Nanobody variants against a DUF2007 domain-containing protein

The target is a DUF2007 domain-containing protein from Myxococcota: MREAPLPTRAPVPACIHPQTFKYFFHRDTVTELWRRLAERYGTLKMNGAFRMMEIEGEHFFLRSVIGGNPITVIRKRSCTDAAIAELHAIFGYEGPP

The starting nanobody, numbered sequentially along the chain, is: QWQLVESGGGLVQAGGSLRLSCTASGFTLSDYVMGWYRQTAGNEREWVAFILPVGLDDYADSVKGRFTISRDNAKNTVYLQMNSLKPEDTAVYYCATFIVGDGYDYDPPLYWGQGTPVTVSS

Backbone model:
């Protein structure tokens, strides 16, 4: 049985929010991921005029276009390495915080 | 060949209810973001509601609490239940989807049907 490729990430070129990354998922894995993210981190909100969606969590925002991929993680001041490690476990991302 | 066909529009008195249907052919609609837009004469189409493949949904503020999006995967159909209708809801309603190709989509193209007109009389 062949498993989907692991997610990857890239930095977002923005100087105001350090350690902001976009995470890129295989299309087969990202659909169910948003259900888990909403269960764990907060209510999904959509803006159809701008074709965007977002979850505001305690430690970070999770933002995407309505297609849901890639997911931008914008860290709040309260964010810790532990919070990111938990998010990475849900993402299936194997890199550092 | 992908096709979206809206139905269920018509004339209804203010305060009434109407259910719109949108049946997809050529693709499995539960794999895609499905939604509704509406358009009044001389204006741009405005977003009404989206439902994600996983079933999470959201609505424009102007219809929240009055409209409900849902789907029936066995019938490959998405619905818009419109309650407590107001004259301001008068528009042509379009079923829409984002057709996502392989991989990542930063700005996927929007595809929609021909529309079904709704008139809400005062």
């Amino acid at each position: 049985m062949r498993e989907a490729p692991l997610p990857t990430r890239a930095p977002v070129p923005a100087c105001i929010h350090p350690q902001t990354f976009k995470y890129f998922f295989h299309r087969d894995t990202v659909t169910e991921l948003w259900r888990r993210l909403a269960e764990r981190y907060g209510t999904l909100k959509m803006n159809g005029a701008f074709r965007m969606m977002e979850i505001e969590g305690e430690h970070f925002f999770l933002r995407s276009v309505i297609g849901g991929n890639p997911i931008t993680v914008i860290r709040k001041r309260s964010c810790t390495d532990a919070a990111i490690a938990e998010l990475h476990a849900i993402f299936g991302y194997e890199g550092p915080p | 060949q992908w096709q979206l066909v809206e139905s269920g529009g018509g004339l209804v008195q203010a305060g009434g209810s109407l259910r719109l249907s949108c049946t997809a052919s050529g693709f499995t609609l539960s794999d895609y973001v499905m939604g509704w837009y509406r358009q009044t004469a001389g204006n741009e189409r405005e977003w009404v509601a989206f439902i994600l493949p996983v079933g999470l949904d959201d609505y424009a503020d102007s219809v929240k609490g009055r409209f409900t999006i849902s789907r029936d995967n066995a019938k490959n159909t998405v619905y818009l239940q419109m309650n407590s209708l107001k004259p301001e809801d008068t528009a042509v309603y379009y079923c829409a989807t984002f057709i996502v190709g392989d991989g990542y989509d930063y700005d996927p193209p929007l595809y929609w049907g021909q529309g079904t007109p709704v008139t809400v009389s005062s």

All structures and outcomes here are a model's predictions, not laboratory measurements.

Trial 1 changes the nanobody's leucine 52 to tryptophan and tyrosine 106 to valine, and is far inferior by the score to the starting design, the initial reference. Leu52, in CDR2, sits against target Leu44, Met46 and Met53, while Tyr106, in CDR3, only grazes target Lys22 and Val65. The variant cannot be placed reliably. Tryptophan may overfill the hydrophobic patch, but the two edits cannot be separated.

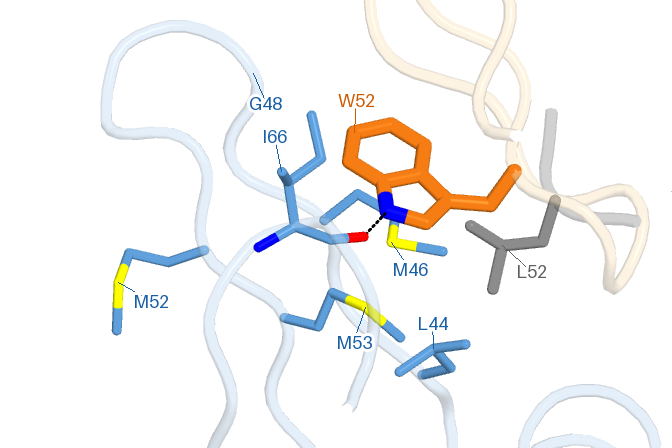
Leucine 52 to tryptophan, with the old side chain gray, the new one orange, and target residues including Leu44, Met46 and Met53 blue. In every panel, a dashed line is a polar contact in that particular model; the discussion ignores those that don't recur across predictions.

Trial 2 changes leucine 52 to phenylalanine alone, and is also far inferior by the score. No dependable arrangement replaces the leucine's contacts with target Leu44, Met46 and Met53. Since phenylalanine is hydrophobic too, the likely problem is the size and rigidity of its ring.

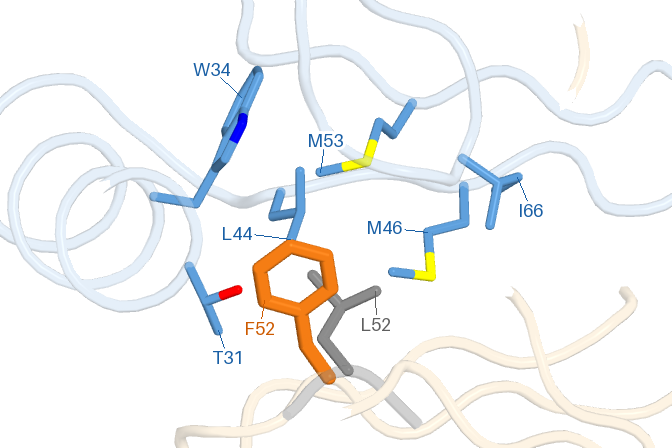
Leucine 52 to phenylalanine, near target Trp34, Leu44, Met46 and Met53.

Trial 3, aspartate 58 to serine in CDR2, is inferior by the score. Asp58 rests against target Met46 and hydrogen bonds to its backbone. Serine may be too short to make that bond, though the variant's position on the target is uncertain.

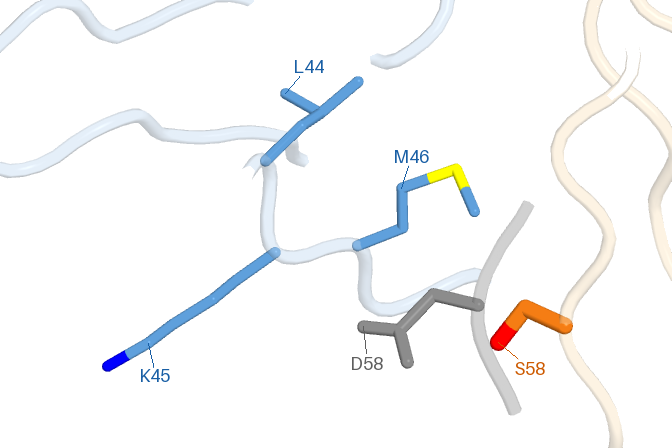
Aspartate 58 to serine, beside target Leu44, Lys45 and Met46.

Trial 4 changes phenylalanine 98 to tyrosine in CDR3 and scores as inferior. Phe98 lies against target Arg51 and Ile66, whereas the variant has no clear placement. The added hydroxyl may lack room or a hydrogen-bonding partner.

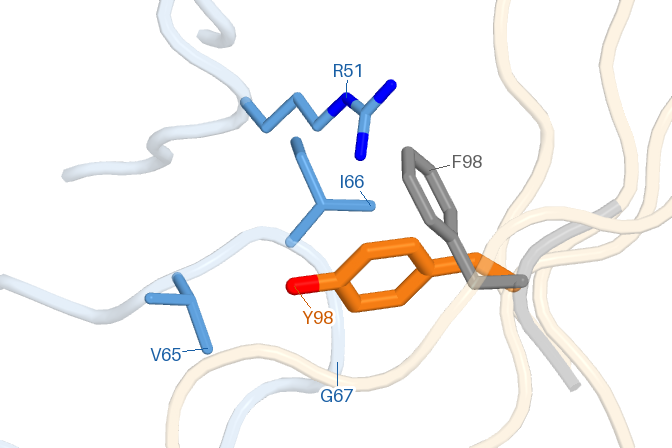
Phenylalanine 98 to tyrosine, with target Arg51, Val65, Ile66 and Gly67.

Trial 5 pairs valine 33 to leucine with proline 109 to glutamate, and by the score it is far inferior. Val33, in CDR1, touches target Ile66, while Pro109, in CDR3, has no consistent partner. The new complex is too uncertain to read. Crowding at Ile66 or a loop loosened by losing proline could each be responsible.

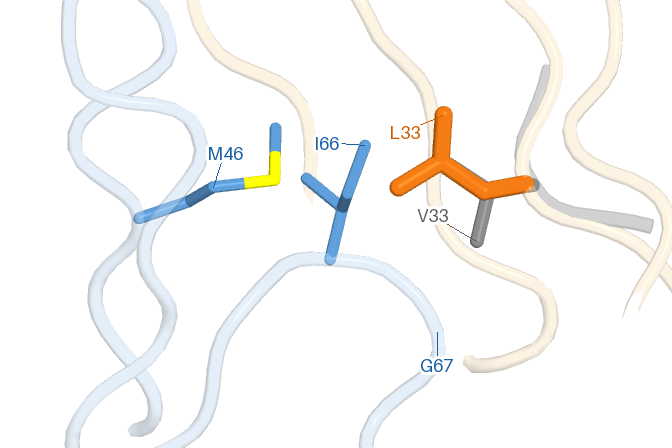
Valine 33 to leucine, near target Met46, Ile66 and Gly67.

Trial 6 combines aspartate 57 to serine in CDR2 with isoleucine 99 to arginine in CDR3. It is far superior by the score, and both edits enter the reference. Position 57 only brushes target Met46 before and after. Ile99 has no steady contact, and Arg99 sits near target Arg27, a pairing of like charges that does not explain the gain.

Elsewhere in CDR3, the Gly101 backbone gains hydrogen bonds to target Gly67 and Asn69, Asp105 forms a salt bridge with target Lys22, and Tyr104 leaves target Phe24. The loop may be better seated, but this trial alone cannot credit either edit.

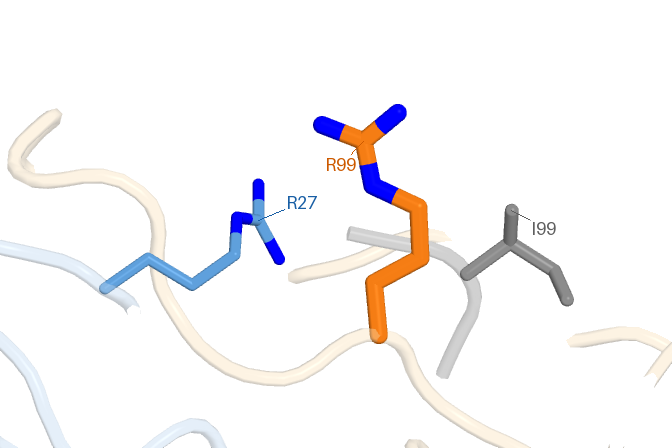
Isoleucine 99 to arginine, with target Arg27.

Trial 7 changes leucine 52 to tyrosine and glycine 103 to isoleucine, and is far inferior to the new reference by the score. Leu52 meets target Leu44, Met46 and Met53, while Gly103, in CDR3, skims target Phe24, Phe25 and Asn69. The variant finds no convincing fit. An aromatic residue at 52 is again suspect, although isoleucine may contribute.

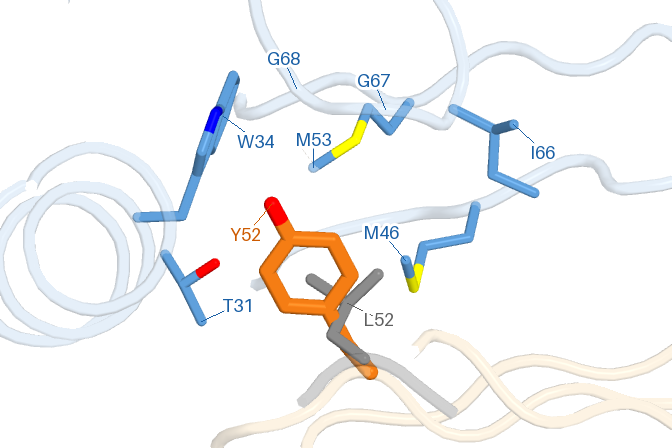
Leucine 52 to tyrosine, near target Trp34, Met46, Met53 and Ile66.

Trial 8, aspartate 58 to asparagine, scores as far inferior. The reference's hydrogen bond to the backbone of target Met46 gives way to an unresolved interface. Asparagine is nearly the same size, which suggests that the carboxylate itself matters, through its charge or its strength as an acceptor.

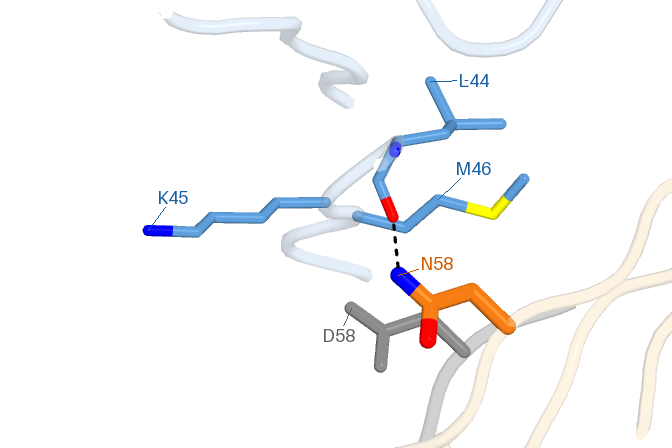
Aspartate 58 to asparagine, beside target Leu44, Lys45 and Met46.

Trial 9 changes glycine 103 to methionine. It is superior by the score and becomes the reference. Where glycine makes only glancing contact, Met103 settles against target Pro5, Phe24, Phe25 and His26, and its backbone hydrogen bonds to that of Phe25. A flexible hydrophobic chain plausibly suits this ring-rich surface. The binder's Tyr106 also gains target Phe24 and Pro70, and Asp102 bonds to the backbone of target Arg27. The Asp105 salt bridge is lost, as is the contact of Val54 with target Thr31.

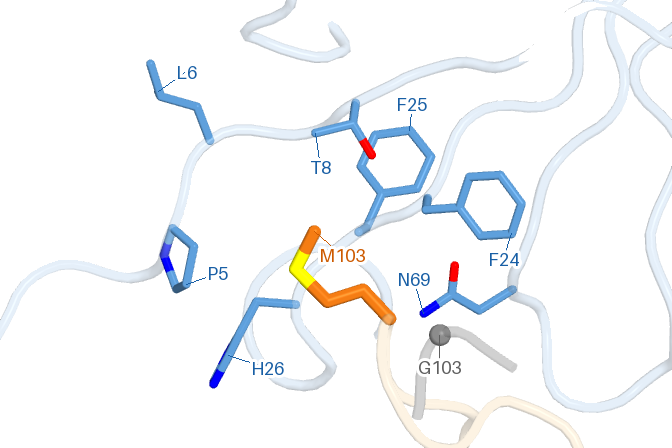
Glycine 103 to methionine, among target Pro5, Phe24, Phe25 and His26.

Trial 10 changes proline 53 to threonine and aspartate 102 to threonine, with a far inferior score. In CDR2, proline's packing against target Thr31 fades to a light touch. In CDR3, Asp102 holds target Arg27 through packing and a hydrogen bond, whereas Thr102 merely grazes target Asn69. The binder's Arg99 and Val100 also lose interactions with Arg27. That loosening is a plausible cause, though neither edit is isolated.

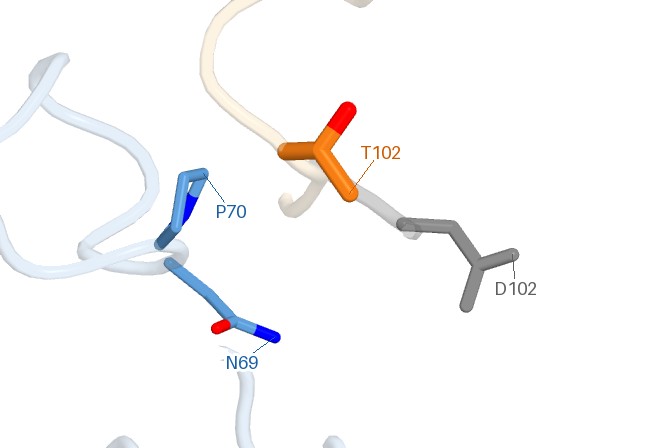
Aspartate 102 to threonine, with the old binder overlaid on the new pose, near target Asn69 and Pro70.

Trial 11, tyrosine 106 to isoleucine, is inferior by the score. The tyrosine lies against target Phe24 and Pro70, while isoleucine only skims target Val65. The binder's Phe98, Arg99 and Val100 also lose packing, and gains such as a Pro108 backbone bond to target Arg51 do not compensate. The ring's reach and flat face probably help seat CDR3.

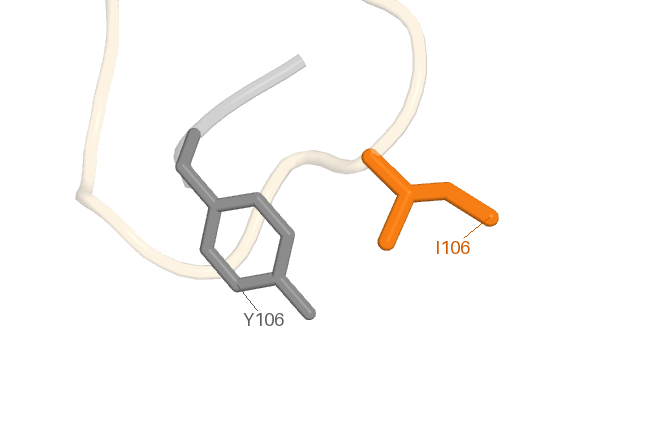
Tyrosine 106 to isoleucine, with the old binder overlaid on the new pose and no target residue near enough to draw.

Trial 12 joins serine 57 to tyrosine with aspartate 58 to glutamate, and the result is far inferior by the score. Ser57 scarcely meets target Met46, while Asp58 bonds to its backbone and also rests on target Lys45. The variant has no trustworthy placement. Glutamate keeps the charge but may be too long, and the bulky tyrosine may also interfere.

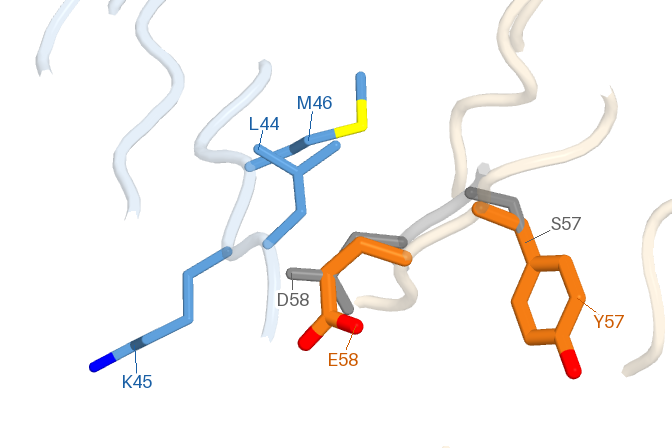
Aspartate 58 to glutamate and serine 57 to tyrosine, beside target Leu44, Lys45 and Met46.

Trial 13, phenylalanine 98 to glycine, scores as far inferior. In the reference the ring touches target Ile66 and Gly67, and without it the model cannot settle on a complex. Glycine probably leaves a gap and makes the base of CDR3 more mobile.

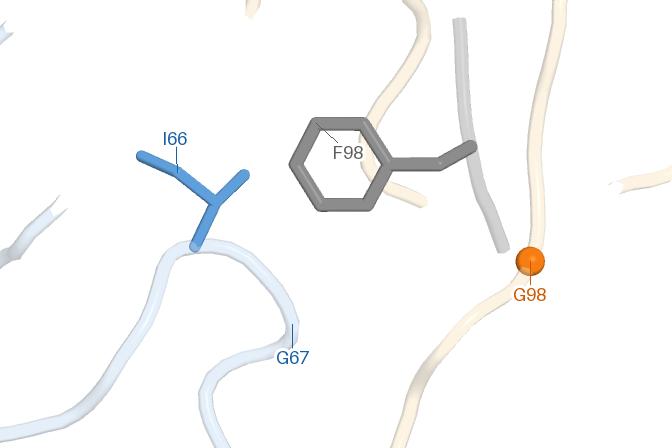
Phenylalanine 98 to glycine, with target Ile66 and Gly67.

Trial 14 changes glycine 101 to glutamine and is far inferior by the score. Gln101 keeps the backbone bond to target Asn69 and adds packing there, but loses glycine's bond to the backbone of target Gly67. The binder's Phe98 also leaves Gly67, and CDR2 contacts shift along the target's helix. Glycine seems to permit a close backbone approach that glutamine prevents.

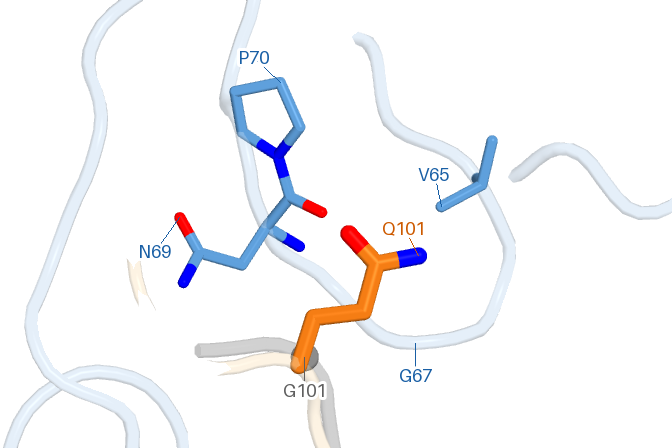
Glycine 101 to glutamine, near target Val65, Gly67, Asn69 and Pro70.

Trial 15 changes valine 54 to glycine and aspartate 105 to glutamate. By the score, it is far inferior. Val54, in CDR2, leans on Glu32 and Arg35 of the target's helix and bonds to Arg35 through its backbone, while glycine only brushes that helix. Position 105 makes little contact in either form, but neighbouring Tyr106 loses target Phe24 and Pro70. Either loop could account for the decline.

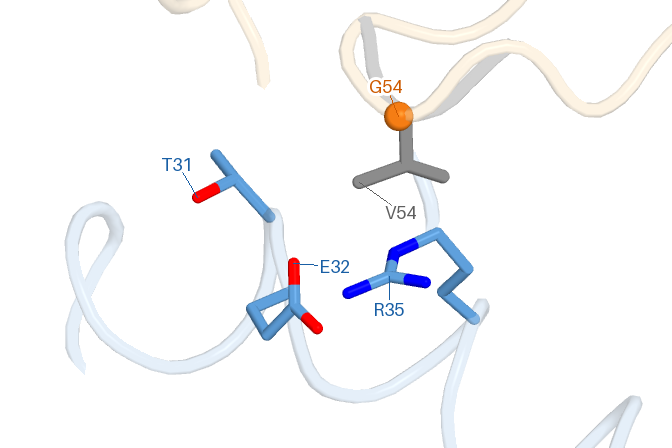
Valine 54 to glycine, with target Thr31, Glu32 and Arg35.

Trial 16, serine 57 to aspartate, is about level by the score, so the reference keeps serine. Serine grazes target Met46, and aspartate is similarly peripheral beside target Leu44 and Met46. Because this reverses one edit of trial 6 with little effect, Arg99 is the likelier source of that gain, although Met103 is now present too.

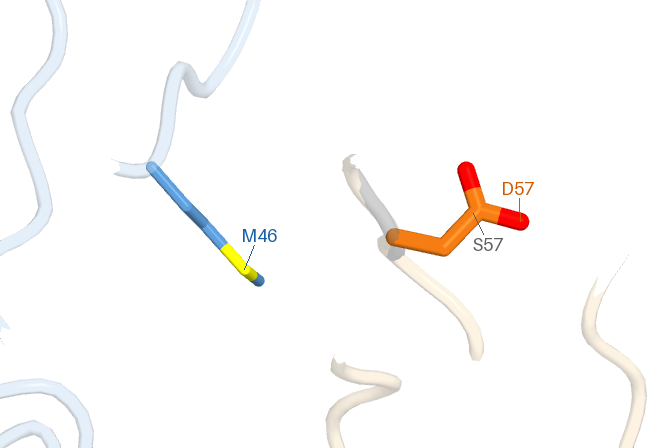
Serine 57 to aspartate, beside target Met46.

Trial 17 changes phenylalanine 98 to isoleucine, is superior by the score, and is carried forward. Phenylalanine's packing against target Ile66 and Gly67 gives way to faint contact with target Arg51 and Ile66, so the local contacts do not explain the gain. Elsewhere, binder Leu52 gains target Trp34 and binder Leu110 gains target Arg51, while framework Trp47 loses target Asn47. A compact hydrophobic residue may let its neighbours settle while supplying support that glycine cannot.

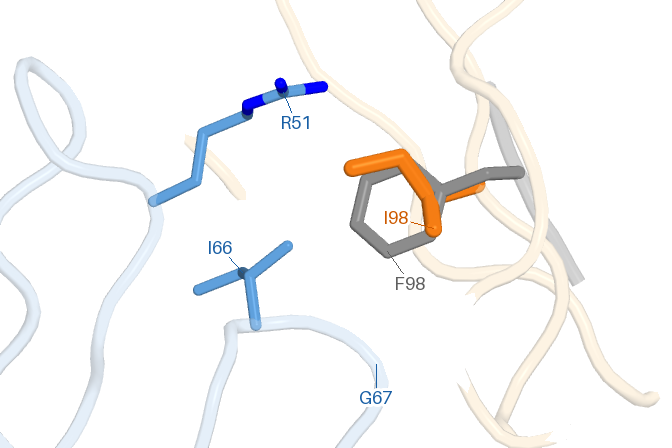
Phenylalanine 98 to isoleucine, with target Arg51, Ile66 and Gly67.

The best design overall carries aspartate 57 to serine, phenylalanine 98 to isoleucine, isoleucine 99 to arginine and glycine 103 to methionine. It is far superior to the start by the score, and its interface is predicted with confidence.

Its sequence is: QWQLVESGGGLVQAGGSLRLSCTASGFTLSDYVMGWYRQTAGNEREWVAFILPVGLSDYADSVKGRFTISRDNAKNTVYLQMNSLKPEDTAVYYCATIRVGDMYDYDPPLYWGQGTPVTVSS

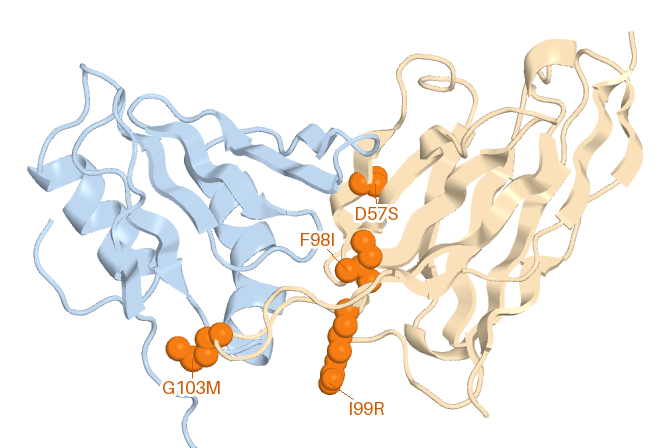
The whole final complex, with the target pale blue, the binder pale orange and side chains that differ from the start as orange spheres.

The predictions favor a binder that covers the target's hydrophobic patch at Trp34, Leu44, Met46 and Met53 with leucine at position 52, and bonds to the Met46 backbone with aspartate at 58. Every variant with an aromatic residue at 52 or a replacement at 58 is inferior. Binder Val33 against target Ile66, and binder Pro53 and Val54 against the helix, are worth keeping, though they are tested only in paired edits. Binder Tyr37, Trp47, Phe50 and Leu56 also make contact but are untested, and position 57 accepts serine or aspartate.

In CDR3, the predictions favor isoleucine at 98 over an aromatic ring or glycine, and probably arginine at 99 despite the nearby positive charge. They favor glycine at 101 for the approach to target Gly67, aspartate at 102 beside target Arg27 (on paired evidence), and methionine at 103 with tyrosine at 106 around target Phe24. Edits that disturb the hydrogen bonds to the target's backbone, or strip away this hydrophobic packing, are the ones to avoid.